Reading the interface between a minibinder and a DUF4364 protein

An arginine stands out on the mostly helical binding site of our target, a DUF4364 domain-containing protein from Clostridiaceae. It offers a positive charge, hydrogen bond donors and a long side chain to lean against, all beside a hydrophobic patch. We compare variants of a 64-residue helical minibinder at this site. Every structure and binding outcome here is computed, and none is measured.

Target sequence: MFEDTLELAENKLLLLYILHKLEFPISKNQFTEIILENNFMNYFILQQYISELISSNFVKSEQKDNKHSVSITHSGTKVLNLFINRLSIDKKDLIDKYISSNLHNIKNAISVTADYTIANKNSFIVDLKAIENDITLIDIKLNVVSNKQARDLCNKWKSSSSEIYNKIINLLTND

Starting binder: SEEEARRRVVALEREIARQYRQMEDPRLKPLLLDYVAEAREAARTPQELEEKLEAVAALFREPQ

Each mutant is made from the template, meaning the best design so far, and judged against it. Substitutions are always in the binder, and the starting binder is our first template.

Problem: Is the D25->G + A58->E + R61->Y mutant predicted to bind less well than the template?

Solution: Yes, far less well. In the template, D25 rests against target F2 and T5, A58 touches target F58, and R61 hydrogen bonds to target S56. The backbones of A58 and R61 also bond to target K12. The mutant cannot be placed reliably on the target, and we cannot tell which substitution is responsible.

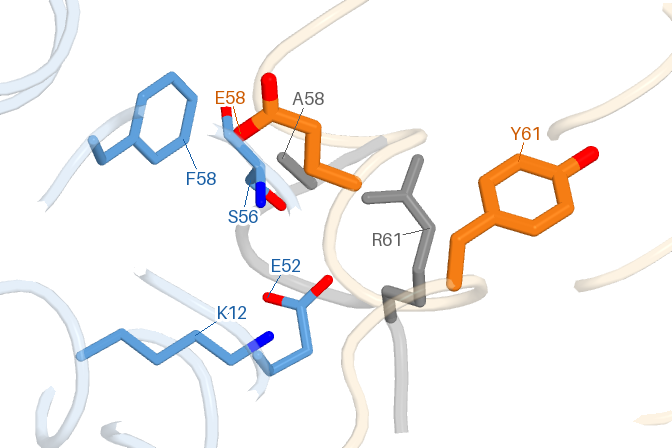
A58->E + R61->Y overlaid on the template's pose near target K12, E52, S56 and F58, with old side chains gray, new ones orange and target residues blue. Only one of the repeated predictions is pictured each time, with dashes for its possible hydrogen bonds; the text counts only contacts that most of the models share.

Problem: We need a binder at least as good as the template. Does L59->W clear that bar?

Solution: No, its predicted binding falls far short. L59, on the binder's third helix, nestles among target A9, L13, V79 and F83. With tryptophan, no dependable arrangement emerges. The double ring is hydrophobic, but probably too bulky for this patch.

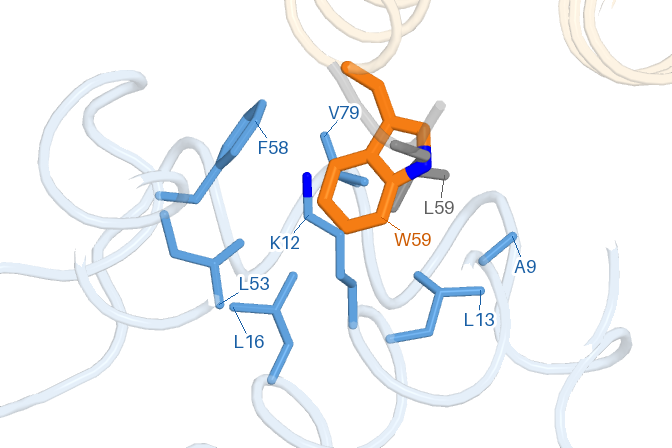
L59->W among target A9, K12, L13, F58 and V79.

Problem: Could F60->L give the binder a tighter hold?

Solution: No, the modelled hold is much looser. The ring of binder F60 lies against target A9, whereas the leucine mutant has no clear placement. Alanine is so small that a partner must reach in to cover it, and leucine may lack the reach or the flat face.

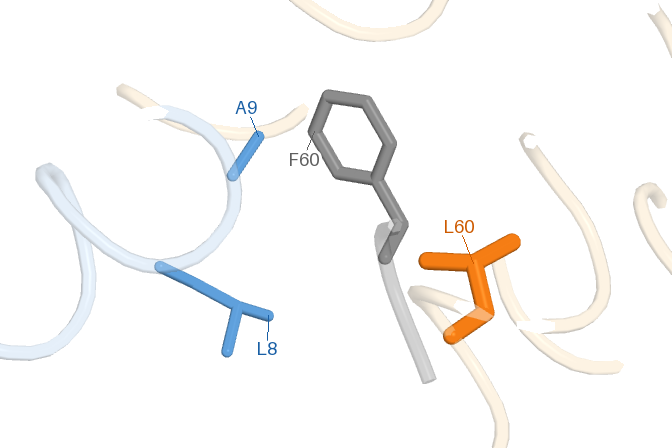
F60->L overlaid on the template's pose beside target L8 and A9.

Problem: Is complex formation favoured or disfavoured by D34->W + A58->W + F60->Y?

Solution: Strongly disfavoured, in the prediction. The template's D34 forms a salt bridge with target R86, while its A58 and F60 touch target F58 and A9 respectively. The mutant's position is uncertain. Lost charge or added bulk could be at fault, but the effects cannot be separated here.

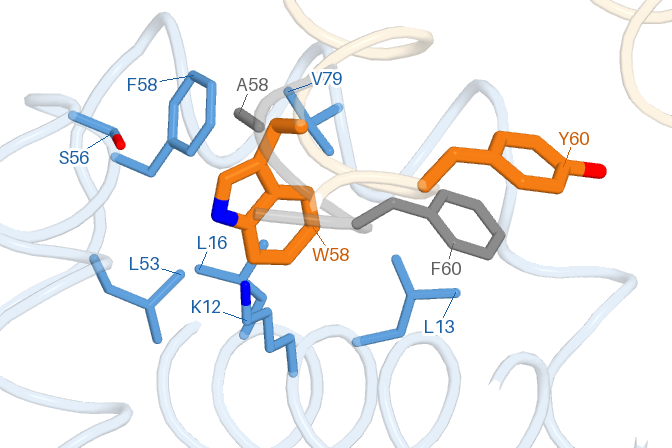
A58->W + F60->Y near target K12, L13, S56, F58 and V79.

Problem: Does D34->Y on its own improve binding?

Solution: No, it is a large predicted regression. D34, on the binder's second helix, holds target R86 through both its charge and a backbone hydrogen bond. Tyrosine cannot form the salt bridge, which may be part of why this mutant yields no trustworthy complex.

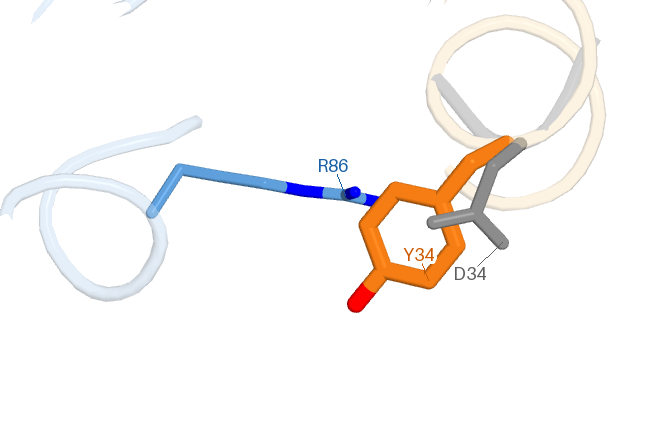
D34->Y overlaid on the template's pose next to target R86.

Problem: Is the effect of L59->R on predicted affinity enhancing, neutral or detrimental?

Solution: Severely detrimental. Leucine's contacts with target A9, L13, V79 and F83 give way to an unresolved binding mode. Burying a charge among these nonpolar side chains is probably costly, especially with the target's positive K12 nearby.

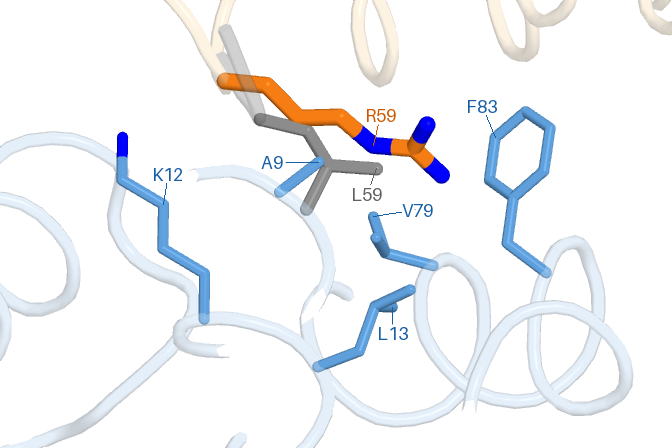
L59->R overlaid on the template's pose among target A9, K12, L13, V79 and F83.

Problem: Does the A58->M + F60->I + Q64->N mutant bind less well than the template?

Solution: Yes, it is expected to bind far less well. In the template, A58 sits against target F58, F60 covers target A9, and the terminal Q64 only grazes target Q48. The mutant's contacts cannot be read with confidence. Crowding by methionine and loss of the aromatic ring are both plausible causes.

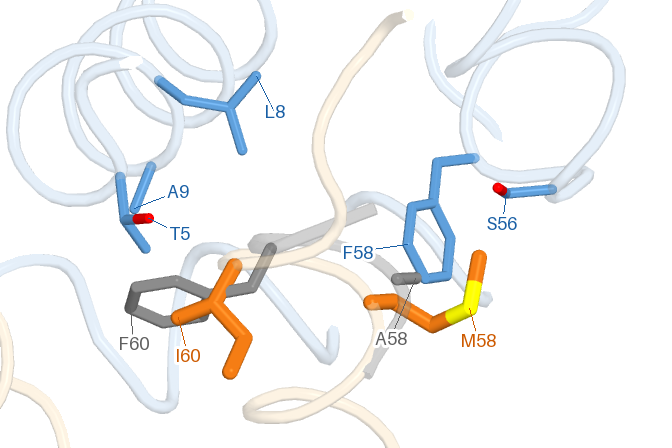
A58->M + F60->I near target T5, L8, A9, S56 and F58.

Problem: Does D25->A give us a binder at least as good as the template?

Solution: No, predicted binding falls short. D25, in the loop before the binder's second helix, leans on target F2 and T5, while alanine keeps no lasting contact. The shorter side chain seems to leave this edge of the interface less well supported.

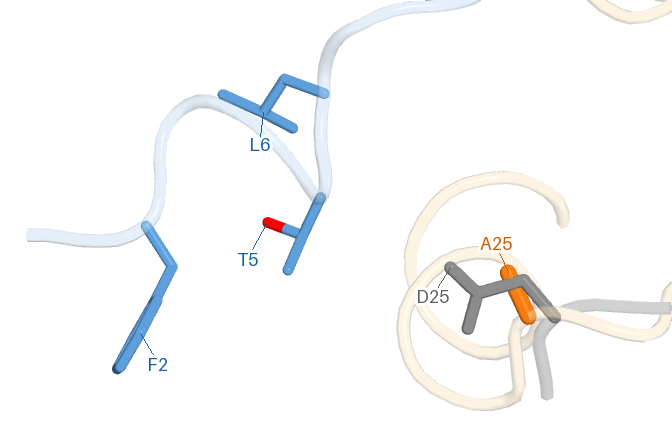
D25->A beside target F2, T5 and L6.

Problem: Could E38->Q tighten the binder's hold?

Solution: Yes, the predicted hold is much tighter. E38, on the binder's second helix, touches target F83 and forms a salt bridge with target R86. Glutamine keeps the F83 contact and trades the salt bridge for hydrogen bonds to target N85, R86 and the backbone of L82. An amide can donate hydrogen bonds as well as accept them, which likely suits this spot better than a carboxylate that only accepts. This mutant becomes the template.

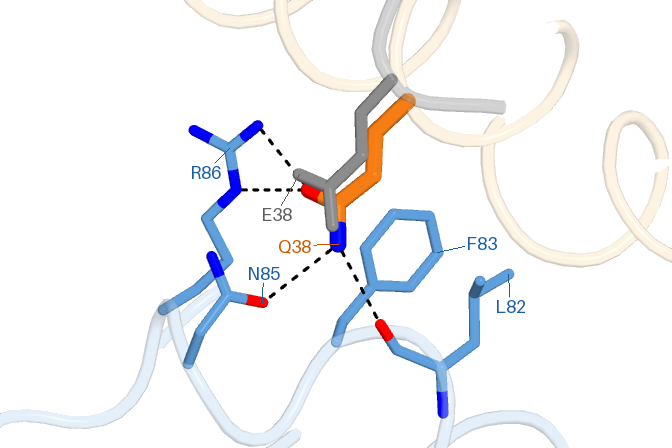
E38->Q among target L82, F83, N85 and R86.

Problem: Does E50->A favour or disfavour complex formation?

Solution: It is computed to disfavour it. Neither glutamate nor alanine at this position on the binder's third helix makes a persistent contact with the target, so the contacts do not explain the loss.

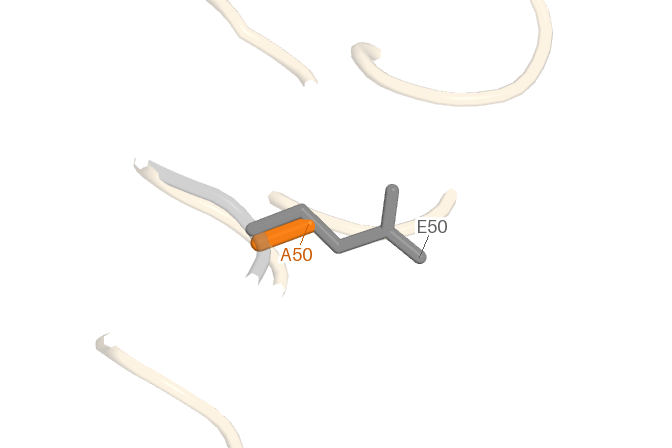
E50->A, with no target residue close enough to be drawn.

Problem: Is the Y35->T + Q38->H + L59->Q mutant an improvement?

Solution: No, predicted binding regresses sharply. The template's Y35 lies against target A9, F83 and R86, its Q38 supplies the hydrogen bonds just described, and its L59 fills the hydrophobic patch. The mutant has no well-defined position. Shrinking the tyrosine, replacing the amide or making the leucine site polar could each contribute.

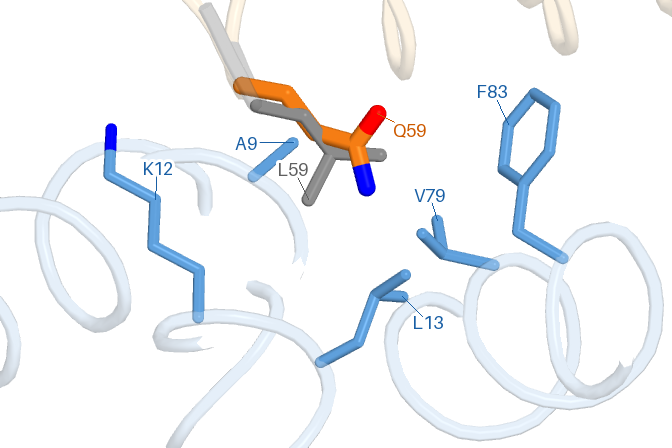
L59->Q overlaid on the template's pose among target A9, K12, L13, V79 and F83.

Problem: How should we classify D34->E: enhancing, neutral or detrimental?

Solution: Strongly detrimental to modelled affinity. Glutamate keeps both the salt bridge and the backbone hydrogen bond to target R86. Elsewhere, binder Y35 gains contact with target L13, while target D4 loses both a salt bridge with binder R27 and its closeness to the like-charged binder D25. The longer side chain may shift the binder, but these mixed changes do not explain so large a loss.

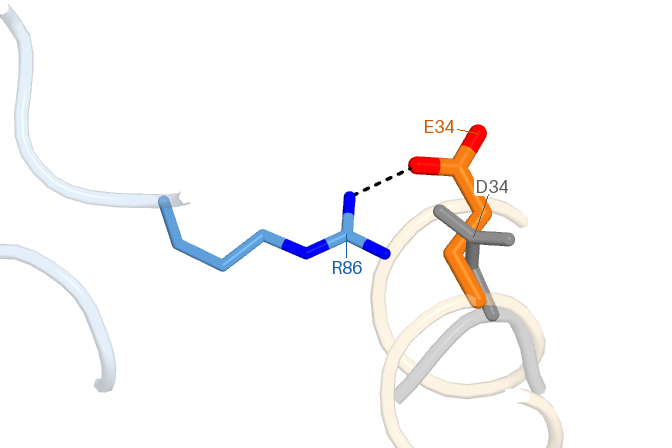
D34->E next to target R86.

Problem: Does Q38->R + E51->L + F60->Y make the binder bind less well than the template?

Solution: Yes, far less well by prediction. The substitutions remove the amide that bonds to target L82, N85 and R86, take away a salt bridge to target K78, and add a hydroxyl to the ring over target A9. No reliable complex results. Repulsion between the new arginine and target R86 is one possible cause among several.

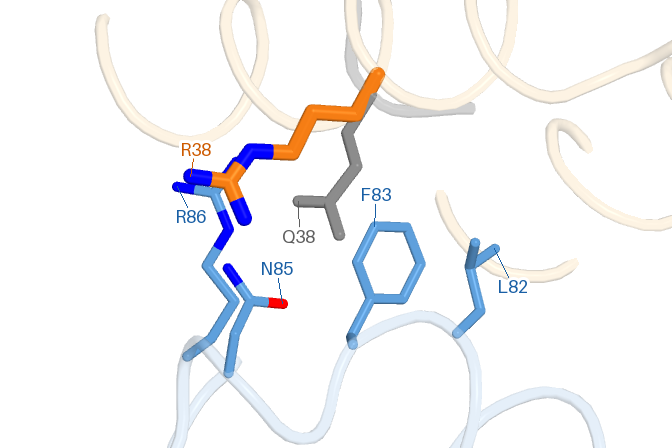
Q38->R overlaid on the template's pose near target L82, F83, N85 and R86.

Problem: With the template as our bar, does L28->V + F60->I + R61->K clear it?

Solution: No, computed binding falls far below it. In the template, L28 touches target T5 and L6, F60 meets target A9, and the backbone of R61 bonds to target K12. The mutant's placement is in doubt, and no single substitution can be blamed. Preserving hydrophobicity and charge is apparently not enough when the shapes change.

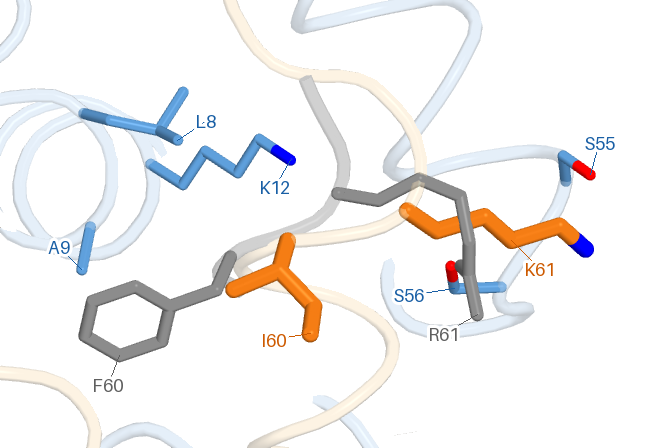
R61->K + F60->I overlaid on the template's pose near target L8, A9, K12, S55 and S56.

Problem: Could L12->A give a tighter hold on the target?

Solution: Yes, a tighter hold is predicted. This position on the binder's first helix has no stable target contact before or after. Binder D25 is no longer close to the like-charged target D4, which may help, but the contacts offer no direct explanation. The template now carries L12->A + E38->Q.

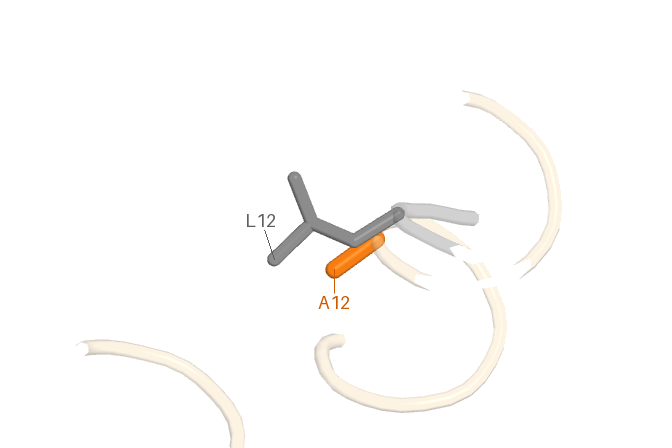
L12->A, with no target residue near enough to be shown.

Problem: Is complex formation favoured or disfavoured by A11->R + K52->G + A55->D?

Solution: Favoured, as modelled. Binder position 11 stays out of regular contact, and G52 only brushes target L82, against which the lysine rests in the template. D55 keeps alanine's contact with target V79 and also reaches target F58. Further along, binder L59 gains a backbone hydrogen bond to target K12, and binder R61 settles against target E52 in a salt bridge. The third helix may be seated better, though no one substitution can take the credit. All three enter the template.

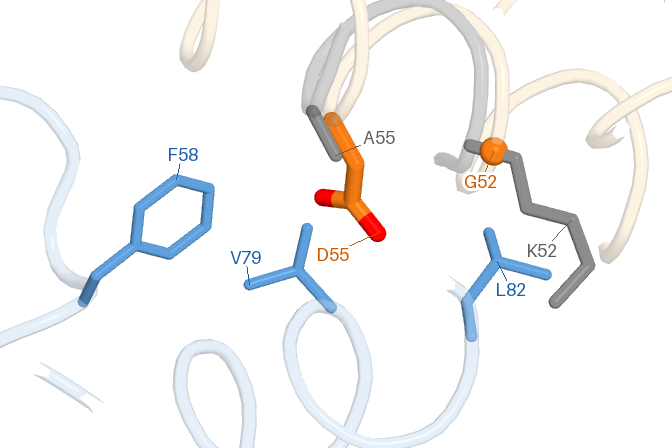
A55->D + K52->G beside target F58, V79 and L82.

Problem: Does L59->F improve binding to the target?

Solution: No, the prediction is a large regression. Phenylalanine keeps leucine's contacts with target K12, L13 and V79 and adds target A9 and F58, but loses F83. Binder A58 loses its backbone bond to target K12. Binder R27 and L28 leave target L6 and pick up target T5 and L8 respectively, while binder L31 moves onto L6. The larger ring seems to push the interface out of register.

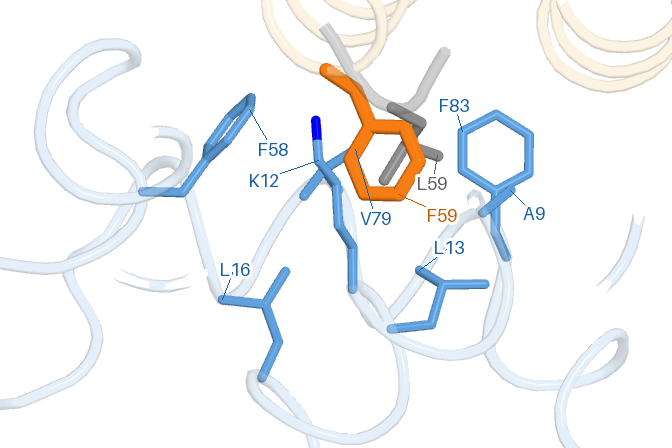
L59->F among target A9, K12, L13, F58, V79 and F83.

Problem: Is R27->Y enhancing, neutral or detrimental for expected affinity?

Solution: Detrimental. R27, at the start of the binder's second helix, rests on target L6. Tyrosine hardly reaches that leucine, and binder L28 loses its contact with it too. The rigid ring probably fits this edge less well than the flexible arginine.

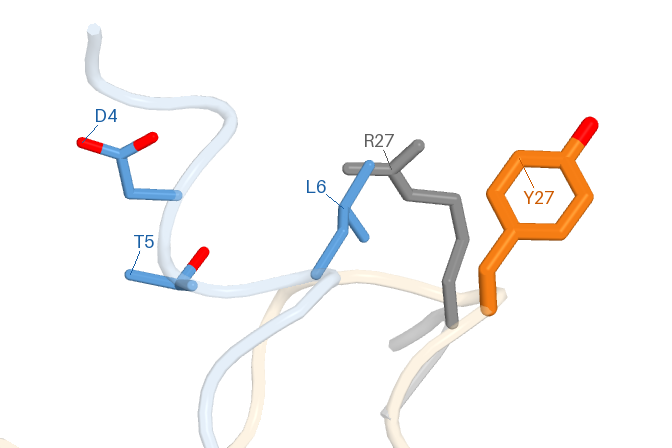
R27->Y near target D4, T5 and L6.

The best design of the series carries A11->R + L12->A + E38->Q + K52->G + A55->D. It is predicted to bind far better than the starting binder, and its interface is modelled with confidence.

Final binder: SEEEARRRVVRAEREIARQYRQMEDPRLKPLLLDYVAQAREAARTPQELEEGLEDVAALFREPQ

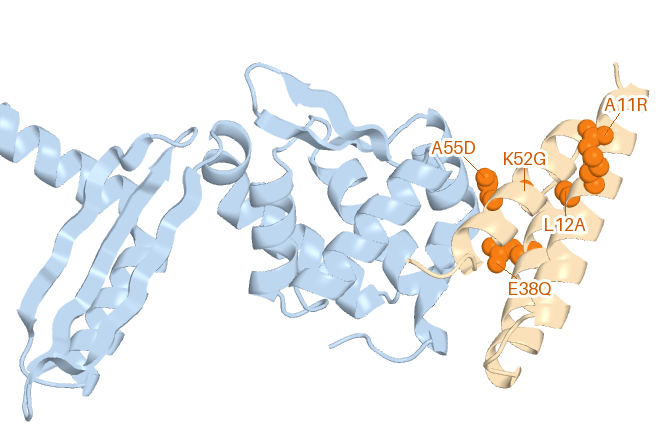
The whole final complex, with the target pale blue, the binder pale orange and the side chains that differ from the start as orange spheres.

What, then, does this target want from a binder? At the hydrophobic centre, the predictions favour leucine at binder position 59, against target L13, V79 and F83, and phenylalanine at 60, over target A9. Binder Y35 and V56 help cover target F83, though neither is tested alone. Around target R86, they favour the short aspartate at binder position 34 and a neutral glutamine at 38, which also bonds to target N85 and the backbone of L82.

At one edge, the predictions favour keeping binder D25, R27 and L28 against target T5 and L6. At the other, the best model has binder backbone bonds to target K12, and salt bridges from binder E51 and R61 to target K78 and E52 respectively. Binder R11, G52 and D55 are supported only as a group, while A12 and E50 are preferred despite making no regular contact.

The substitutions to avoid, by these predictions, are aromatic rings or arginine at binder position 59, leucine at 60, tyrosine at 27 or 34, and alanine at 25 or 50. Even glutamate at 34 is strongly disfavoured, which suggests that side-chain length matters here as well as charge.